Side-chain swaps in an antibody Fv against an acyl-CoA thioesterase

The target is an acyl-CoA thioesterase from Nitriliruptor sp.

Target sequence: MPTTLRVRFHELDPYGHVNHAVYLTYLEVARIDHLAARGIDLLELAGRTGAQLVVAGIEVDELAAAVAGDELTVTCTLQERRRASARFVQEIHREASVLVRARVRTAMIDPAGRAVALPEELVTAMEGPVAR

Starting heavy and light chains, each numbered sequentially: VH: QVQLQQSDAELVKPGASVKISCKASGYSFTDDFLHWVKQKPEQGLEWIGYIIPDIGKTKYNEKFKGKATLTADKSSSTAYMQLNSLTSEDSAVYFCKMSPFDYWGQGTTLTVSS VL: DIVMTQSQKFMSTSLGNRVSVTCKASQNVGREVAWFQQKPGQSPKTLIYSASYRLSGVPDRFTGSGSGTDFTLTINNVQSEDLAEYFCQQTEGVPVTFGGGTKLEIK

The predicted pose of the binder on its target:
Amino acid sequence: MPTTLRVRFHELDPYGHVNHAVYLTYLEVARIDHLAARGIDLLELAGRTGAQLVVAGIEVDELAAAVAGDELTVTCTLQERRRASARFVQEIHREASVLVRARVRTAMIDPAGRAVALPEELVTAMEGPVAR
Amino acid sequence: QVQLQQSDAELVKPGASVKISCKASGYSFTDDFLHWVKQKPEQGLEWIGYIIPDIGKTKYNEKFKGKATLTADKSSSTAYMQLNSLTSEDSAVYFCKMSPFDYWGQGTTLTVSS
Amino acid sequence: DIVMTQSQKFMSTSLGNRVSVTCKASQNVGREVAWFQQKPGQSPKTLIYSASYRLSGVPDRFTGSGSGTDFTLTINNVQSEDLAEYFCQQTEGVPVTFGGGTKLEIK
Repeated sequence: MPTTLRVRFHELDPYGHVNHAVYLTYLEVARIDHLAARGIDLLELAGRTGAQLVVAGIEVDELAAAVAGDELTVTCTLQERRRASARFVQEIHREASVLVRARVRTAMIDPAGRAVALPEELVTAMEGPVAR
Repeated sequence: QVQLQQSDAELVKPGASVKISCKASGYSFTDDFLHWVKQKPEQGLEWIGYIIPDIGKTKYNEKFKGKATLTADKSSSTAYMQLNSLTSEDSAVYFCKMSPFDYWGQGTTLTVSS
Repeated sequence: DIVMTQSQKFMSTSLGNRVSVTCKASQNVGREVAWFQQKPGQSPKTLIYSASYRLSGVPDRFTGSGSGTDFTLTINNVQSEDLAEYFCQQTEGVPVTFGGGTKLEIK
């Protein structure tokens, strides 16, 4: 399920455009929502498995600015899955206009900072349809 | 590897309706904007509209309102475009295209012939 | 509707040359222009988005430039596989609109 949101006034930089760091927050919420719609609570998973899904790398192209009152749709699409990591492609839209395009690599990390295999249930969620 | 597979070419009579499918494989088909584009021989591309399959939200080019209806089936990762009241002007190749990946389906040729 | 105009319907060139395909928008579209390549009998392929961003896997010899109303796709060192039709597209406004296309022929 894509995340829909409206730009809030306090999210703006001094020039009236969405702060570039705020776009990262929109992208993160969309990844969380994407997995939640597929039955995965990342906090619960981390508590049960002892490992966390973290951002290992992110590339962001800010193609056009969003302003206060814009209604945005943030997409989250699995591009690639490896044993211990997954890469998402994400876009932030205002209607047909793509304002931001991002490529996000996530990795499953244990408390020692070592990469560990993605849990099977997480893999199923990333690759499967929306759960009820 | 993400692929968009469209249904086979159609030959239909004027006045009929047709439903063209676009199936995604190797990928979850719910968060995206899926666009439909028309291409007539020796013509450019013409945007029909998009659907966001997960929520069923659609946006249409005004020119195609009443002609095209976009739907999606999330459980089968398949989008559909129904074209109604067909005329020879609807004879074209129709493509689906997925954002954020810039993948295009292989195209579905529609021939409307009396 | 925003009209995208590609004034050259056909262009002919030789291997190794530089060619420029132009596209003009009827109003300011910022940088919200994409370029597509369509080889005979194939579906379109995205080359450039946001005027100048090359999609992953697209050769460096393809470059995009422009903003506002005037946009250019430049192909350096033209190769035989570049025989195709090239389209621009704007997404600033709804409906999304495309240029009429430019067919590139290799002598």

All structures and binding outcomes here are computed predictions, not measurements.

1. Against the target, heavy D31Y makes for a worse predicted binder than the starting design, which stays the parent sequence. Heavy Asp31, in CDR-H1, hydrogen-bonds to the backbone of target Met1 and Cys76 and rests against target Pro2 and Thr75. The variant has no reliable pose, but a bulky ring probably cannot replace a small hydrogen-bond acceptor here.

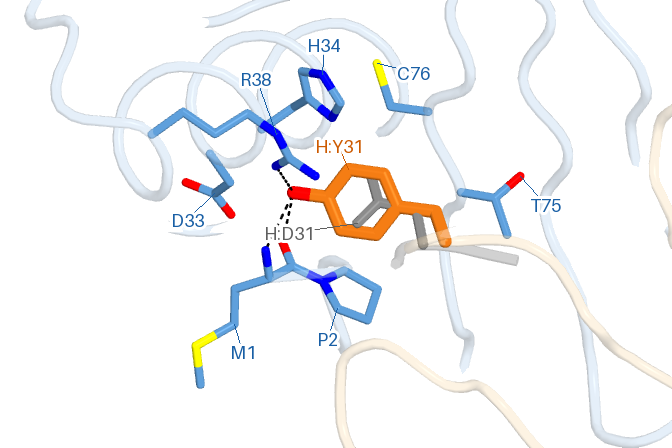
Heavy D31Y near target Met1, Pro2, Thr75 and Cys76, with the old side chain gray, the new one orange and target residues blue. Dashes in these pictures mark polar contacts in a single prediction; the text counts only contacts that most of the models share.

2. Provided heavy K59Y is present, the binder's hold is predicted to loosen. Heavy Lys59, in CDR-H2, only grazes target Glu95, and the variant cannot be placed with confidence. Losing a positive charge near that glutamate may matter, though so faint a contact explains little.

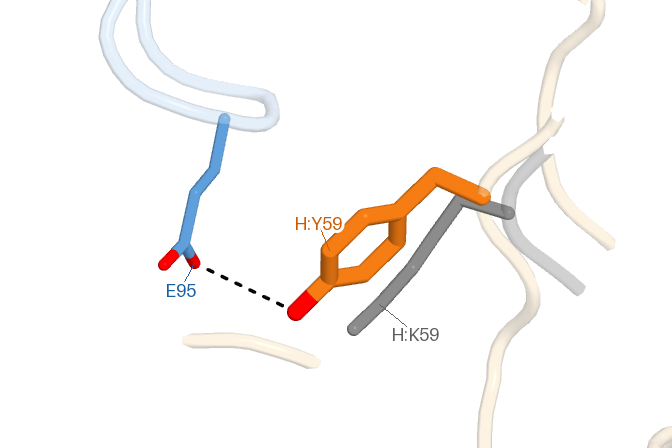
Heavy K59Y beside target Glu95.

3. Under heavy S99R and P100Y, the modelled interface becomes weaker. In CDR-H3, heavy Ser99 hydrogen-bonds to target Glu91, while heavy Pro100 lies against target Val89 and Glu91. No dependable pose emerges for the variant. Two large side chains may crowd this target strand, but their effects cannot be separated.

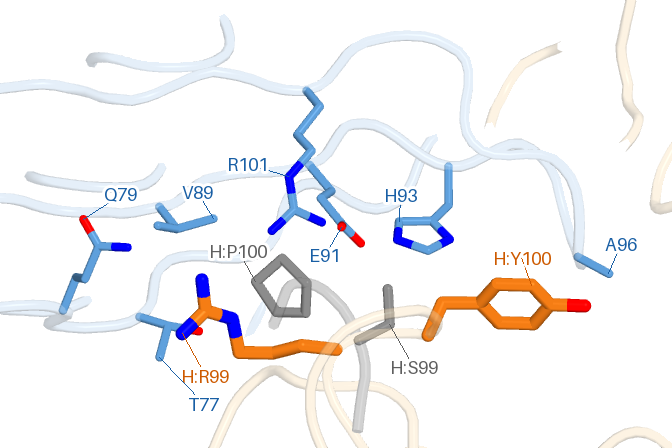
Heavy S99R and P100Y with target Val89, Glu91 and Arg101.

4. In the heavy D54G variant, the predicted hold on the target is far stronger. Heavy Asp54, in CDR-H2, hydrogen-bonds to the backbone of target Met1 and presses against Met1 and Pro2, whereas glycine only brushes them. Meanwhile heavy Asp31 gives up its packing against target Met1, Pro2 and Thr75 and gains a salt bridge to target Arg38. Removing the side chain plausibly lets the loops settle into a better position, even though heavy Asp32 now approaches the like charge of target Glu91. This variant becomes the parent sequence.

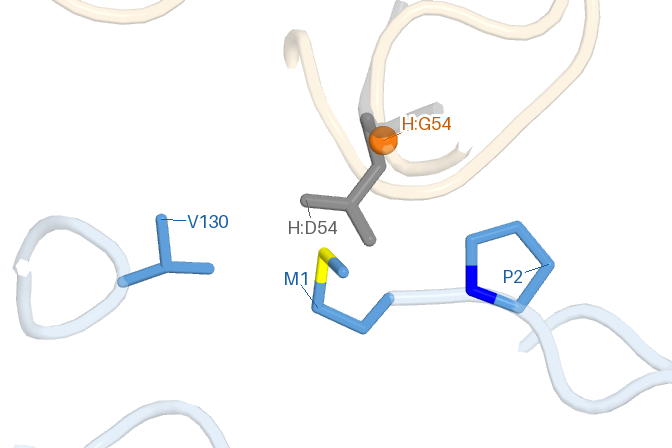
Heavy D54G with target Met1, Pro2 and Val130.

5. Heavy D32F, K59N and P100E together make for a far worse predicted binder. In the parent sequence, heavy Asp32 rests on target Thr75 close to Glu91, heavy Lys59 skims target Glu95, and heavy Pro100 sits against target Thr77, Val89 and Glu91. The new contacts are uncertain. The swaps remove one acid near target Glu91 but introduce another, so repulsion is one possible cause.

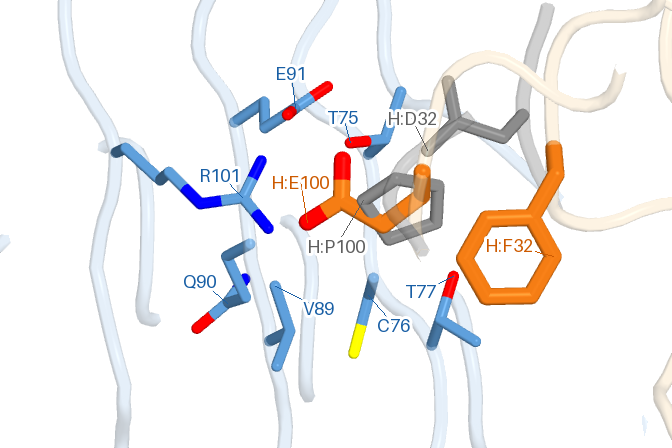
Heavy P100E and D32F laid onto the parent's pose, near target Thr75, Thr77, Val89 and Glu91.

6. With heavy D31L, light Y49W and light V96Y present, the hold is expected to loosen sharply. Leucine cannot keep the salt bridge from heavy Asp31 to target Arg38. Light Tyr49, a framework residue, lies against target Leu63 and Arg101, and light Val96 in CDR-L3 just reaches target Ala96. Without a trustworthy pose, the lost charge and the added bulk both remain suspects.

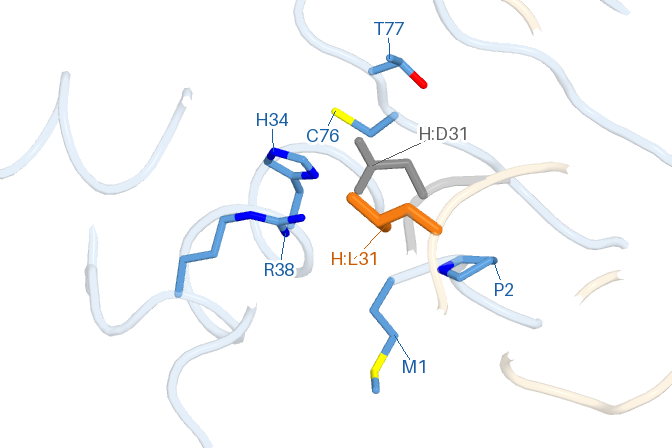
Heavy D31L with target His34, Arg38 and Thr77.

7. Under heavy G54L and P100D, the computed interface becomes much weaker. Leucine restores a side chain where heavy Gly54 scarcely meets target Met1 and Pro2. Aspartate brings negative charge to the spot where heavy Pro100 contacts target Thr77, Val89 and Glu91. Crowding or repulsion could account for the loss, though the variant's placement is unresolved.

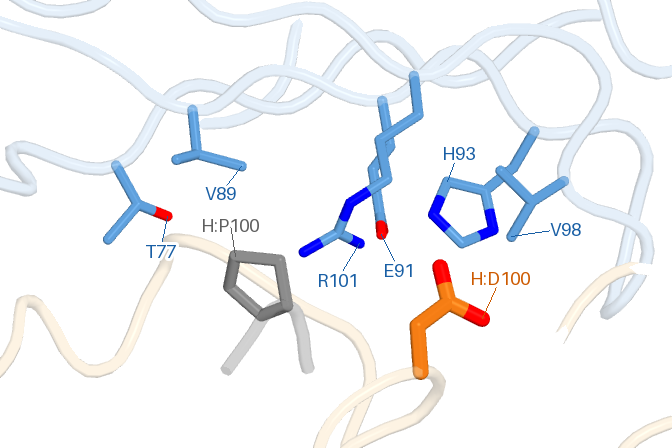
Heavy P100D overlaid on the parent's pose, with target Thr77, Val89 and Glu91.

8. In the variant with heavy D31L, P100K and F101Y, the predicted hold is far weaker. Heavy Asp31 is again unavailable to pair with target Arg38. Heavy Pro100 and Phe101 both lean on target Thr77 and Val89, with the phenylalanine also reaching target Gln79. A long charged chain and an extra hydroxyl may suit that patch poorly, but there is no firm pose to confirm it.

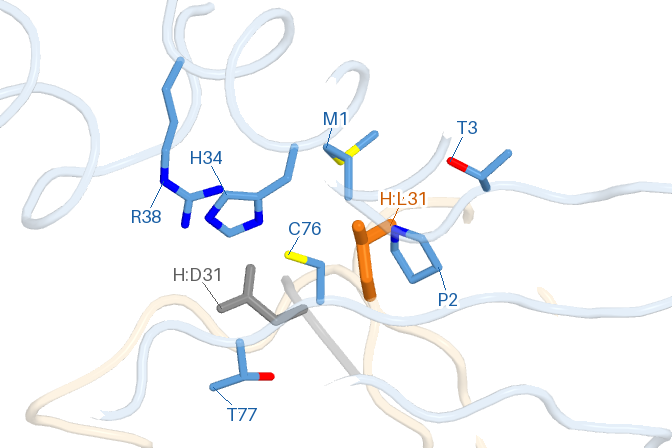
Heavy D31L laid onto the parent's pose, near target His34, Arg38 and Thr77.

9. Against the target, heavy D31Y and D32S with light Y53R make for a much poorer predicted binder. The heavy swaps remove both the acid paired with target Arg38 and the acid uncomfortably near target Glu91. In CDR-L2, light Tyr53 loses the ring that rests on target Asp61 and Leu63. The variant has no convincing pose, and any relief of repulsion appears to be outweighed.

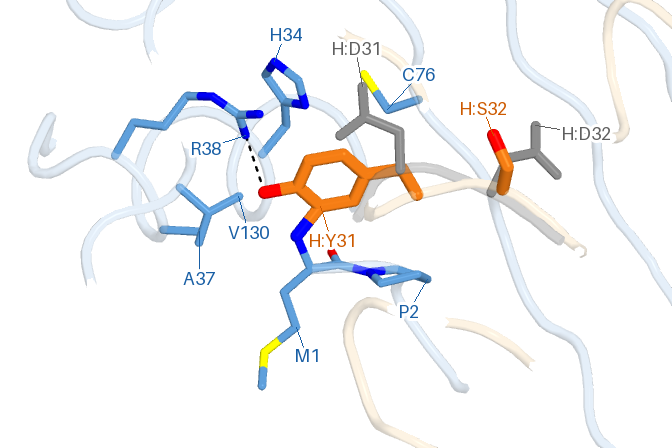
Heavy D31Y and D32S with target Met1, His34, Arg38 and Cys76.

10. Provided heavy P100A, light E32M and light V94A are present, the hold is predicted to tighten. Heavy Ala100 only grazes target Thr77, Val89 and Glu91, where proline sits snugly, but neighboring heavy Ser99 regains its hydrogen bond to target Glu91. In CDR-L1, light Met32 lies against target Ser97 in place of the glutamate's hydrogen bond, and light Thr91 gains a backbone hydrogen bond with that serine. Light Ala94 gives up a marginal contact with target Glu95.

Elsewhere, heavy Tyr50 picks up target Ala96, while heavy Thr30 and Ile52 lose their packing against target Val130 and Pro2 respectively. The smaller residue in CDR-H3 may help its neighbor seat, but no single swap can take the credit. All three enter the parent sequence.

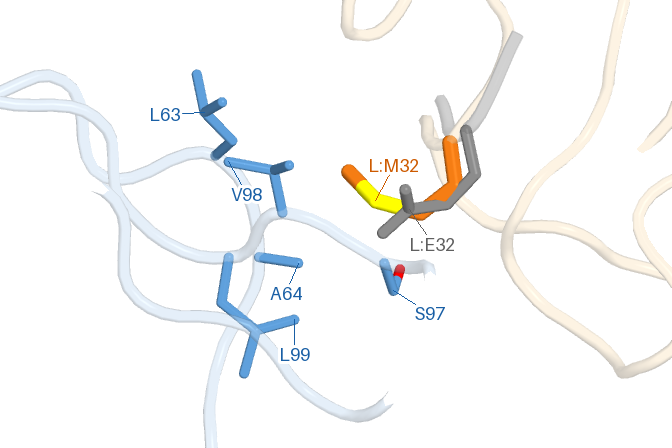
Light E32M with target Leu63, Ser97 and Val98.

11. Under heavy I55Q and light Y49R, the modelled interface becomes stronger. Heavy Ile55, in CDR-H2, simply leans on target Met1, whereas glutamine hydrogen-bonds to target Thr4 and the Pro2 backbone. Light Tyr49 hydrogen-bonds to target Asp61 and contacts Leu63 and Arg101. Arginine trades these for a salt bridge to target Glu91, despite lying near the positive target Arg101.

Heavy Lys57 also gains a salt bridge to target Glu71 and heavy Ala100 a backbone hydrogen bond with target Arg101, while light Tyr53 comes off target Leu63. The new polar pairings probably outweigh the lost packing, though each swap's share is unknown. Both are carried forward.

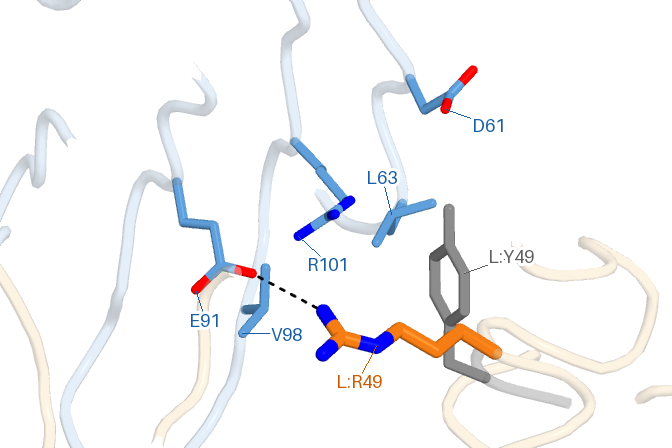
Light Y49R with target Asp61, Leu63, Glu91 and Arg101.

12. In the variant with heavy F33E and Y50E, the computed hold is far weaker. Heavy Phe33 in CDR-H1 covers target Thr73, Thr75 and His93, and heavy Tyr50 in CDR-H2 lies against target Glu95 and Ala96. The glutamates cannot be reliably positioned. They likely sacrifice broad aromatic packing while bringing negative charge toward target Glu95.

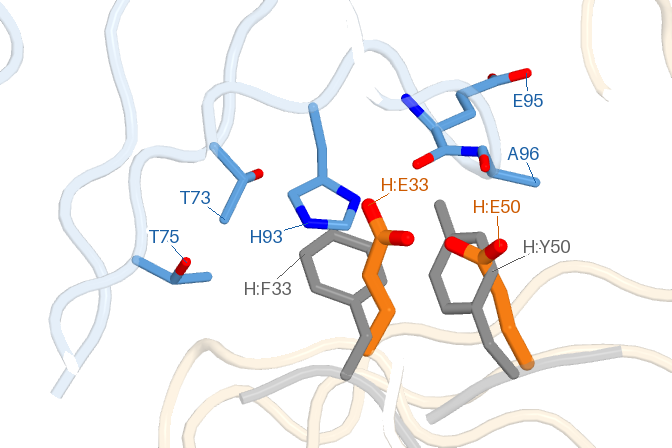
Heavy F33E and Y50E overlaid on the parent's pose, with target Thr73, Thr75, His93, Glu95 and Ala96.

13. Heavy D31P, heavy Y50L and light T91R make for a far worse predicted binder. Proline cannot reproduce the bonds from heavy Asp31 to target Arg38 and the Met1 backbone, and leucine lacks the flat ring that heavy Tyr50 lays on target Glu95 and Ala96. Light Thr91, in CDR-L3, makes a backbone hydrogen bond with target Ser97 that a bulky arginine might disturb. With the pose unsettled, any of these could contribute.

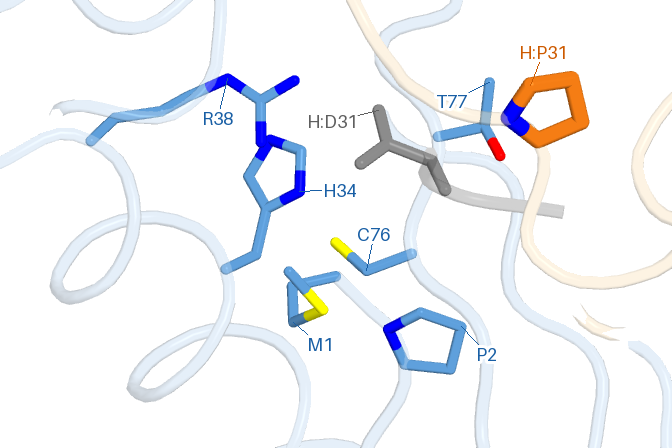
Heavy D31P laid onto the parent's pose, near target Met1, His34 and Arg38.

14. With heavy T30W and Q55E present, the hold is expected to loosen greatly. Heavy Thr30, in CDR-H1, brushes target Met1, Pro2 and Val130, while tryptophan settles against target Pro129. Heavy Glu55 rests on target Met1 and Pro2 without the glutamine's hydrogen bonds, and heavy Lys57 loses its salt bridge to target Glu71. Heavy Asp31 gains packing against target Met1 and a hydrogen bond to target His34, and heavy Tyr50 switches from packing to hydrogen bonding with target Glu95. These gains apparently fail to replace the lost CDR-H2 pairings, although neither swap is tested alone.

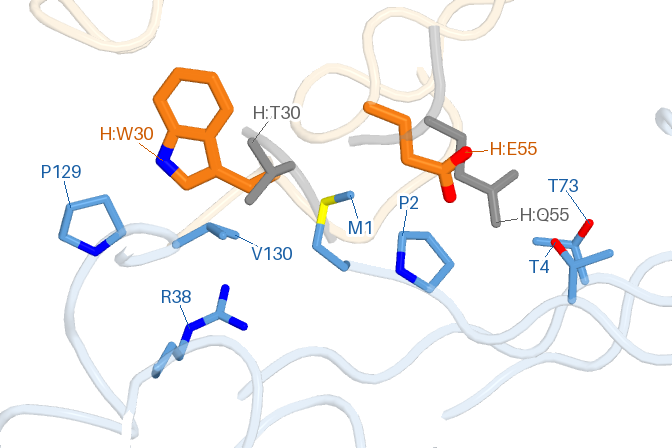
Heavy Q55E and T30W with target Met1, Pro2, Thr4 and Pro129.

The best design is the parent sequence from trial 11, predicted to bind far better than the start and with a confidently modelled interface. It carries heavy D54G, I55Q and P100A with light E32M, Y49R and V94A.

Final sequence: VH: QVQLQQSDAELVKPGASVKISCKASGYSFTDDFLHWVKQKPEQGLEWIGYIIPGQGKTKYNEKFKGKATLTADKSSSTAYMQLNSLTSEDSAVYFCKMSAFDYWGQGTTLTVSS VL: DIVMTQSQKFMSTSLGNRVSVTCKASQNVGRMVAWFQQKPGQSPKTLIRSASYRLSGVPDRFTGSGSGTDFTLTINNVQSEDLAEYFCQQTEGAPVTFGGGTKLEIK

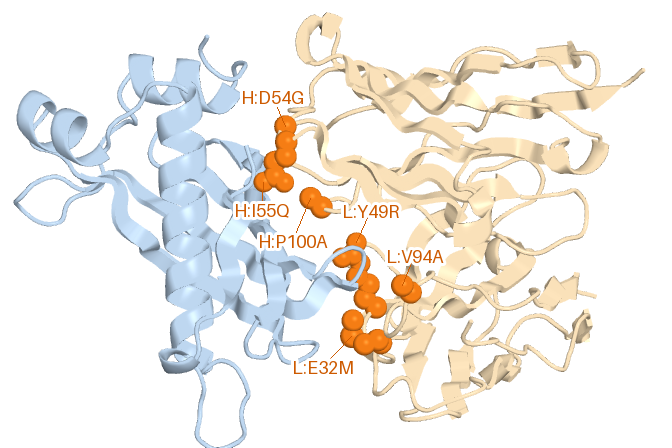
The whole final complex, with the target pale blue, the binder pale orange and side chains that differ from the start as orange spheres.

The predictions favor a binder that lays aromatic rings on the target's strands and pairs with the charges around them. Heavy Phe33 covers target Thr73, Thr75 and His93, heavy Phe101 covers target Thr77, Gln79 and Val89, and heavy Tyr50 meets the target loop at Glu95 and Ala96. In the final model, light Met32 adds nonpolar contact with target Leu63 and Val98. The favored charges are an acid at heavy 31 for target Arg38, and bases at heavy 57, heavy 59 and light 49 for target Glu71, Glu95 and Glu91 respectively. Neutral hydrogen bonders suit heavy 55, beside target Pro2 and Thr4, and heavy 99, beside target Glu91.

The predictions also favor small residues at heavy 54 and 100, with glycine at heavy 54 the only gain traced to a single swap. They disfavor replacing heavy Asp31 or Lys59, putting bulky or charged residues at heavy 100, and placing acids at heavy 33, 50 or 55. Apart from tyrosine at heavy 31 and 59, these cautions rest on combined swaps and are less certain for any one position.